Side-chain replacements in a nanobody against the chaperone SpaK

A glutamate stood out on one strand of the target, the Pseudomonas type III secretion system chaperone SpaK, offering a binder both a negative charge and a backbone to pair with. Beside that strand lay a helix bearing several hydrophobic side chains. All structures and binding effects described here were computed, and none was measured.

Target sequence: MGHLDIAGLLREALLYSGCTDKQLGHFDSHSTIEMQMKDLPDINVGSVDGEVWVWAAVMELGPLHLNHCAVDLLQFLLQGSPWSRSGQLHLCQVEGHLELRLMSNEQALSDAQNFAQALDAFVAAMEELLGILRR

Starting nanobody, numbered sequentially along the chain: EVQLVESGGGLVQPGRSLTLSCAASGSISSSDAMGWYRQAPGKQRELVAAISPDIILRADSVKGRFTISRDNAKNSIYLQMNSLRPEDTALYYCARWEEGSHGVDYWGQGTQVTVSS

Here is the predicted structure of the unmutated complex.
Amino acid sequence: MGHLDIAGLLREALLYSGCTDKQLGHFDSHSTIEMQMKDLPDINVGSVDGEVWVWAAVMELGPLHLNHCAVDLLQFLLQGSPWSRSGQLHLCQVEGHLELRLMSNEQALSDAQNFAQALDAFVAAMEELLGILRR
Amino acid sequence: EVQLVESGGGLVQPGRSLTLSCAASGSISSSDAMGWYRQAPGKQRELVAAISPDIILRADSVKGRFTISRDNAKNSIYLQMNSLRPEDTALYYCARWEEGSHGVDYWGQGTQVTVSS
Repeated sequence: MGHLDIAGLLREALLYSGCTDKQLGHFDSHSTIEMQMKDLPDINVGSVDGEVWVWAAVMELGPLHLNHCAVDLLQFLLQGSPWSRSGQLHLCQVEGHLELRLMSNEQALSDAQNFAQALDAFVAAMEELLGILRR
Repeated sequence: EVQLVESGGGLVQPGRSLTLSCAASGSISSSDAMGWYRQAPGKQRELVAAISPDIILRADSVKGRFTISRDNAKNSIYLQMNSLRPEDTALYYCARWEEGSHGVDYWGQGTQVTVSS
């Protein structure tokens, strides 16, 4: 709850990027907002093809990470996310970095309080992932 | 009642810098978020940057060029705008979000930034 004011500003910015009332909940902007976090990787939030994504490049993936972490990473993904449209968070490798992604569902975007909870959950997931990778 | 007063806008050439200031007066809490929006002619108002005690937001379009900062003693925020481009031409609004509110609670009147040769 400590980030409700920022979550509200961010949600408003994403929902009002040129949309009319009949387009509420559908995003047609490609704008991205960077959220700078103390002592954590930056988090990006943006609209892609009508969906709101939250993502962060969490760590450069070294050649031995998968050898040491594959089971823990799978278990991490199998936990799922109640805020994800797919039911799960996504891991992708982008330019040598492991990237954590959330495609927000309608509940996450329904009000500022829910979006704050979704962002808090994403931060917690990012911290857990970093803990797995830094072993 | 909170009043927000922007300053620092103007006409500048591409590649130059400006610093916008926004001073808040009235019943003010340092725990609130403040930020900058801009509106270009014919476009919707968009978030440029926002700052709270723990988090900074910044639009990707200004990454590496604009920096938001806050001086709690003066109840002010600043937007350092470097490497200005014609696309940055807009009316820049200061905004304040009080804790617990659904949307922006207070808007300034805006300060014009024009980037032109």

The binder's CDR2 region ran along target residues Thr32 to Gln36, including that glutamate, Glu34, while CDR1 and CDR3 met the helix. Each variant was built on and compared with the best design so far, called the template.

The first variant combined I55Y in CDR2 with V104Y in CDR3. Ile55 had rested against target His3, Ile6, Met35 and Met37, while Val104 grazed Leu9 and Glu12. With both replacements in place, the binder was predicted to bind about the same, and the template stayed. Tyr55 kept all those partners but Met37, and Tyr104 leaned on Leu9, so both sites apparently had room for a ring.

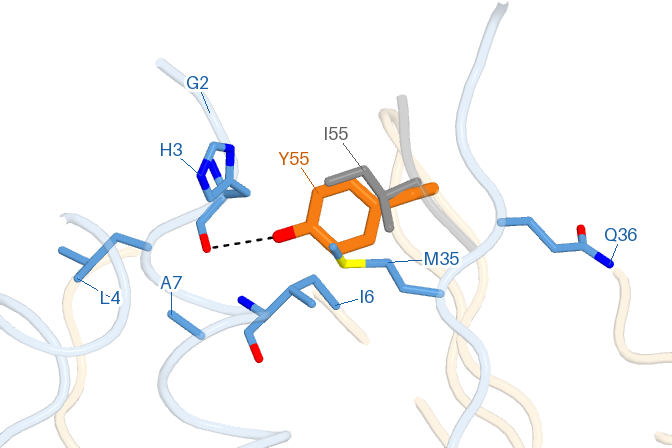
I55Y near target His3, Ile6 and Met35, with the old side chain gray, the new one orange and target residues blue. The close-ups each come from a single predicted structure, whose polar contacts are dashed; the text follows the consensus of the predictions, so the two can differ.

Next came D54S in CDR2 with W97R in CDR3. Asp54 had brushed target Gln36 and Lys38, and Trp97 had covered Asp5, Gly8 and Leu9. This variant was predicted to associate far less readily than the template and could not be placed reliably. Glycine leaves a hollow on a helix that a flat ring can fill, so losing tryptophan was the likelier cause, though neither replacement was tried alone.

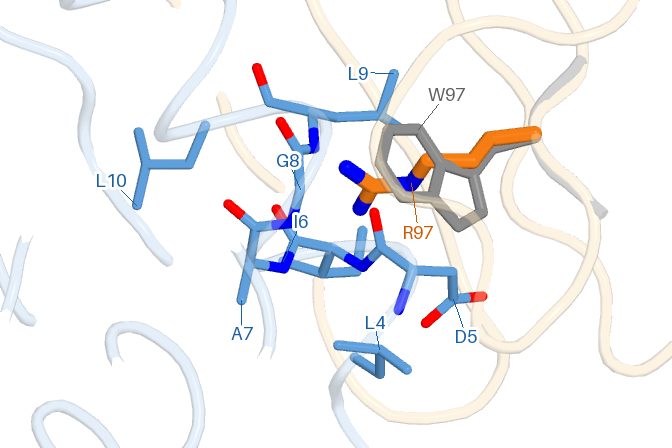
W97R laid onto the template's pose, beside target Asp5, Gly8 and Leu9.

R58Y replaced the CDR2 arginine that held target Glu34 through both a backbone hydrogen bond and a salt bridge. With this change, predicted affinity fell steeply. No dependable pose emerged. Tyrosine has the same backbone groups but no positive charge, which pointed to the lost salt bridge.

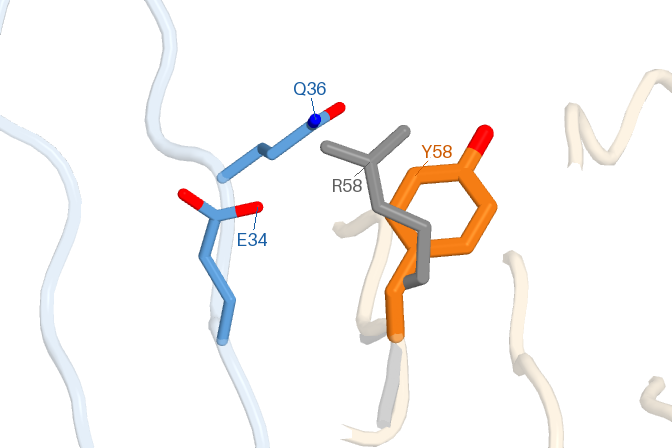
R58Y laid onto the template's pose, beside target Glu34 and Gln36.

L57I altered the CDR2 leucine lodged between Ile6 and Leu10 of the target's helix and Ile33 and Met35 of its strand. It was predicted to leave the binder holding far less tightly, with no clear binding position. Isoleucine is just as large but branches nearer the backbone, suggesting that this pocket selected for shape as well as hydrophobicity.

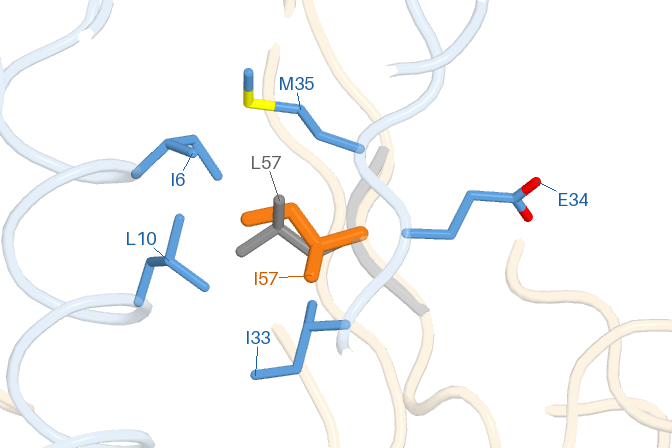
L57I laid onto the template's pose, among target Ile6, Leu10, Ile33 and Met35.

I55E put an acid where the binder's isoleucine had met target His3, Ile6, Met35 and Met37. When it went in, computed affinity dropped sharply and the pose became uncertain. A carboxylate probably paid too much for shedding water against this largely nonpolar patch.

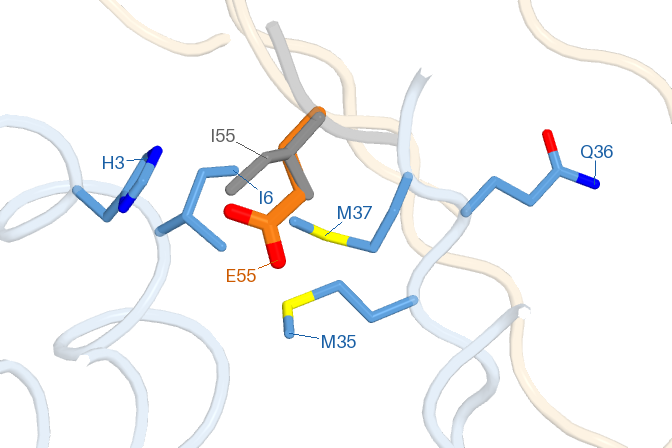
I55E laid onto the template's pose, near target His3, Ile6, Met35 and Met37.

P53E changed a CDR2 proline that had no consistent contact with the target. The prediction put this variant ahead, and it became the template. Glu53 made no steady contact either, but binder Trp97 gained a hydrogen bond to target Glu12. Removing proline may have let the loops settle differently, although the contacts at position 53 did not explain the gain.

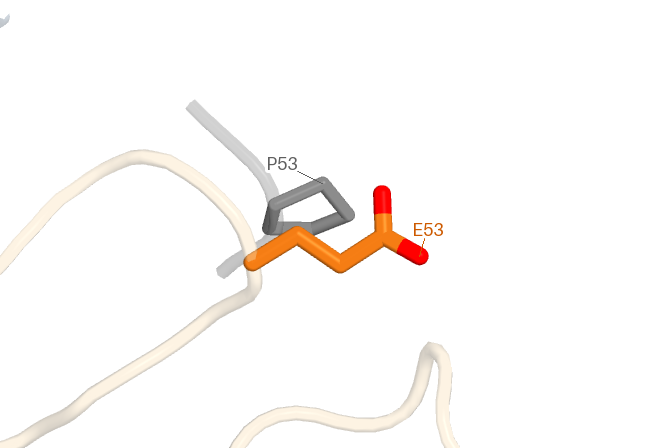
P53E, with no target residue close enough to be drawn.

I56L and R58Q were then made together in CDR2. Ile56 had paired its backbone with target Gln36, and Arg58 had its double link to Glu34. With this pair in place, the binder was predicted to bind far worse, and no trustworthy pose was found. Glutamine can form hydrogen bonds but not a salt bridge, so charge loss was again plausible, though Leu56 may have contributed.

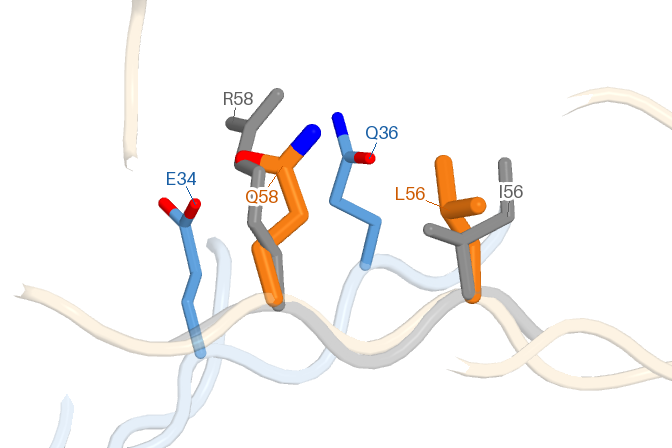
R58Q and I56L laid onto the template's pose, beside target Glu34 and Gln36.

V104K placed lysine in CDR3, where valine had lightly touched target Glu12. The modelled variant associated far less readily than the template and lacked a reliable pose. The nearby opposite charge might have promised a salt bridge, and valine's faint contact did not account for so large a loss.

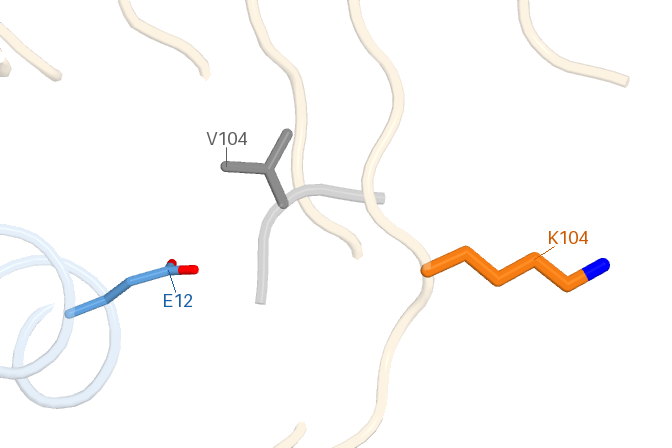
V104K laid onto the template's pose, near target Glu12.

A50L and A59Q enlarged two CDR2 alanines. Ala50 had sat against target Leu9, and Ala59 had skimmed Thr32 and Ile33. Under these replacements, expected affinity decreased greatly. Leu50 still met Leu9 and Gln59 reached target His30, but the binder shifted: its Ser52 and Leu57 lost target Ile6, and its Ile55 lost His3. Extra bulk at either or both sites probably pushed CDR2 out of its seat.

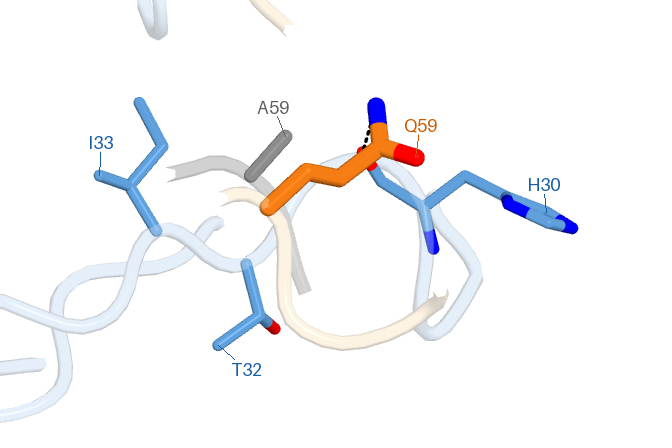
A59Q near target His30, Thr32 and Ile33.

Another variant joined S31Y in CDR1 to I56L. Ser31 had only just reached target Asp5, and Ile56 had its backbone bond to Gln36. The pair was predicted to leave the binder attached less tightly. Tyr31 remained marginal, while Leu56 kept the bond and lay against Gln36, so the contacts gave no clear reason. That a pose survived here suggested R58Q had mattered in the larger loss seen earlier with I56L.

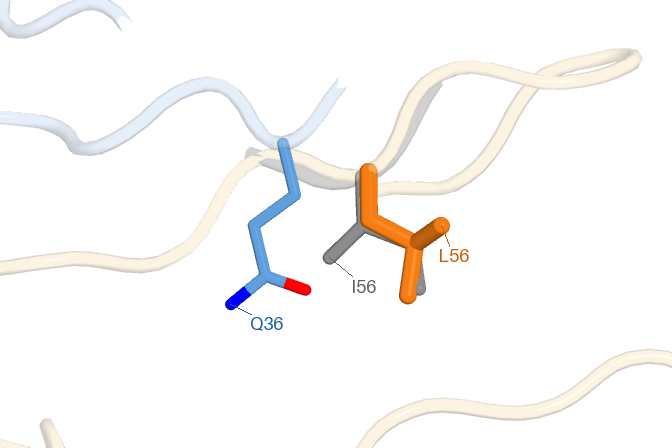
I56L beside target Gln36.

L57D introduced aspartate where the binder's leucine nestled among target Ile6, Leu9, Leu10, Ile33 and Met35. When it was put in, predicted affinity plunged and no pose could be trusted. The short, charged side chain presumably left the pocket underfilled and found no partner for its charge.

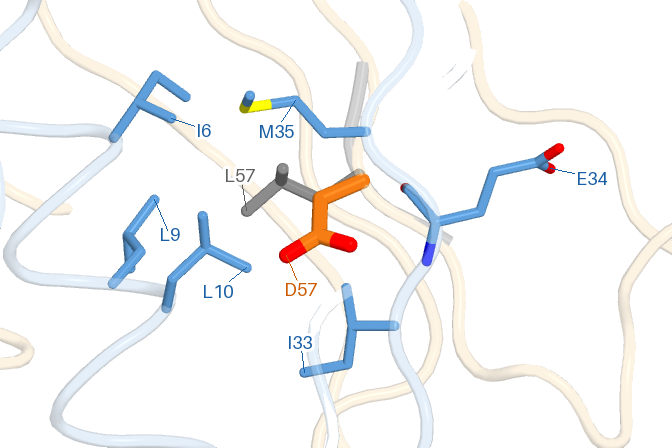
L57D laid onto the template's pose, among target Ile6, Leu9, Leu10, Ile33 and Met35.

A33P in CDR1 came with E98S in CDR3. Ala33 had rested on target Asp5, and Glu98 had no lasting contact. This variant came out ahead in the prediction and became the template, with P53E retained. Pro33 touched both Asp5 and Ile6, and Ser98 brushed Asp5. Binder Trp97 also settled onto Asp5 and Gly8, and Ile56 onto Gln36. Proline may have added nonpolar surface and stiffened CDR1, while serine may have eased repulsion from Asp5, but their shares could not be separated.

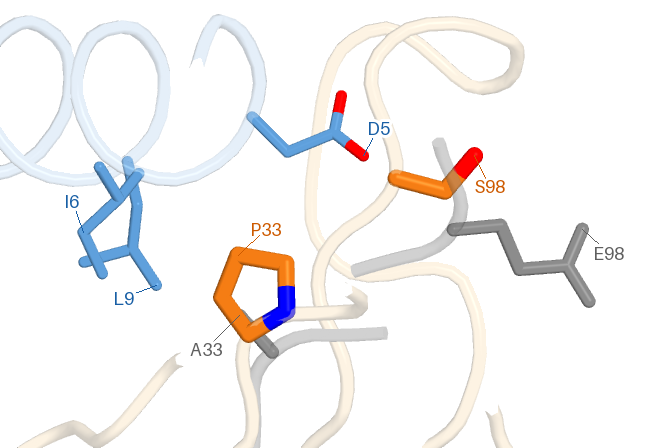
A33P and E98S near target Asp5, Ile6 and Leu9.

I56Y exchanged the CDR2 isoleucine that both lay against target Gln36 and bonded to its backbone. With tyrosine in place, the binder was predicted to bind far worse, without a well-defined pose. Isoleucine's branching near the backbone favors an extended strand, which may have supported the pairing. That would also fit the losses in both variants containing Leu56.

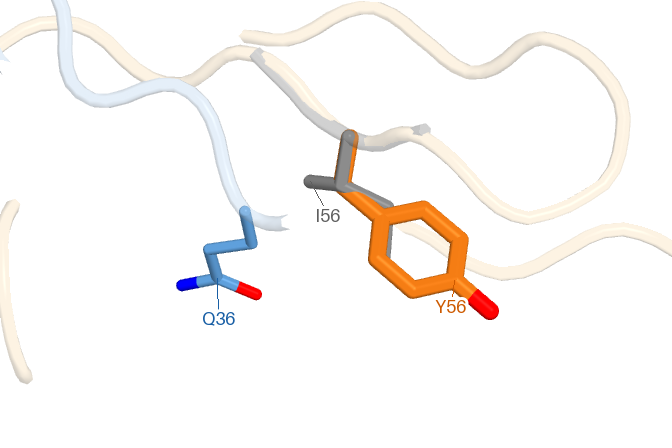
I56Y laid onto the template's pose, beside target Gln36.

R58S put a small polar residue in place of the arginine paired with target Glu34. The variant was computed to associate far less readily than the template, and its placement was unresolved. Aromatic, amide and small side chains had now all accompanied large losses here, and the missing positive charge was the simplest shared explanation.

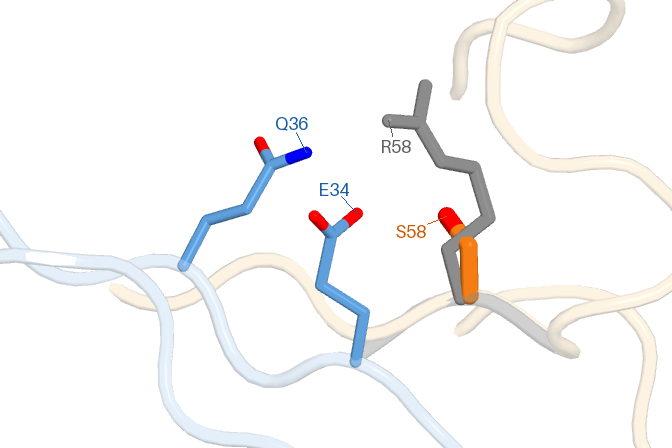
R58S laid onto the template's pose, beside target Glu34 and Gln36.

I55V trimmed one carbon from the side chain spanning target His3, Ile6, Met35 and Met37. In this case, predicted affinity decreased. Val55 kept Ile6 and Met35 but lost His3 and Met37, although binder Leu47 picked up target Ile33. Valine seemed chemically suitable but too short to cover the patch.

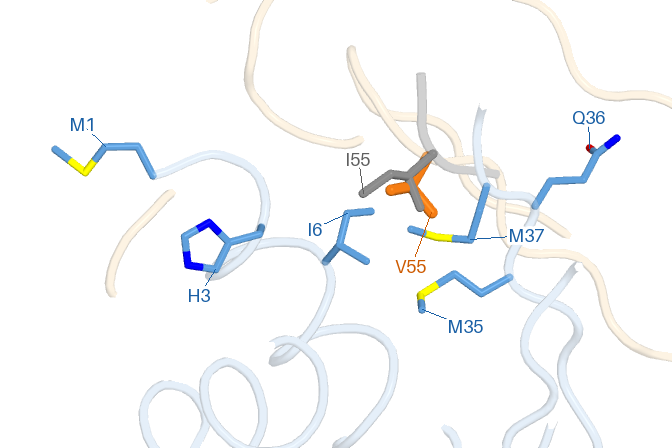
I55V near target His3, Ile6, Met35 and Met37.

A50D and S52F changed two small CDR2 residues, which had pressed against target Leu9 and Ile6 respectively. Together they were predicted to leave the binder holding far less tightly, and no convincing pose remained. A charge against leucine, a ring crowding isoleucine, or both could have been responsible.

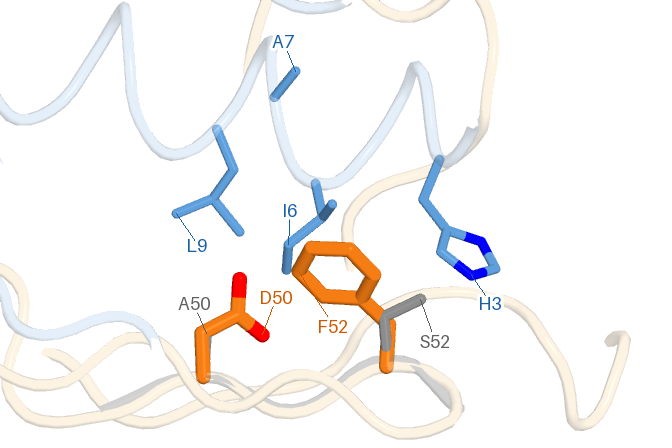
S52F and A50D laid onto the template's pose, near target His3, Ile6 and Leu9.

The best design overall carried A33P, P53E and E98S. It was predicted to bind far better than the start, with moderate confidence in the modelled interface.

Final sequence: EVQLVESGGGLVQPGRSLTLSCAASGSISSSDPMGWYRQAPGKQRELVAAISEDIILRADSVKGRFTISRDNAKNSIYLQMNSLRPEDTALYYCARWSEGSHGVDYWGQGTQVTVSS

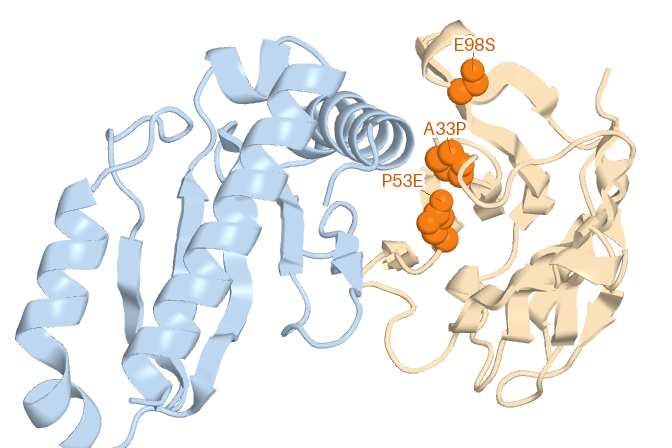
The final complex, with the target pale blue, the binder pale orange and the side chains changed by A33P, P53E and E98S as orange spheres.

The predictions favored a binder that paired with the target's strand through the backbones of Ile56, Arg58 and Asp60, with Arg58 and framework Lys63 supplying positive charge to target Glu34. On the binder, they favored leucine specifically at 57, isoleucine at 56, a hydrophobic side chain larger than valine at 55, and probably small residues at 50, 52 and 59 and a tryptophan at 97 lying on the helix. Gains came around this core, from glutamate at 53 and from proline at 33 combined with serine at 98. The changes to avoid were acids at 55 or 57, lysine at 104, loss of the charge at 58, and added bulk where CDR2 already sat close to the target.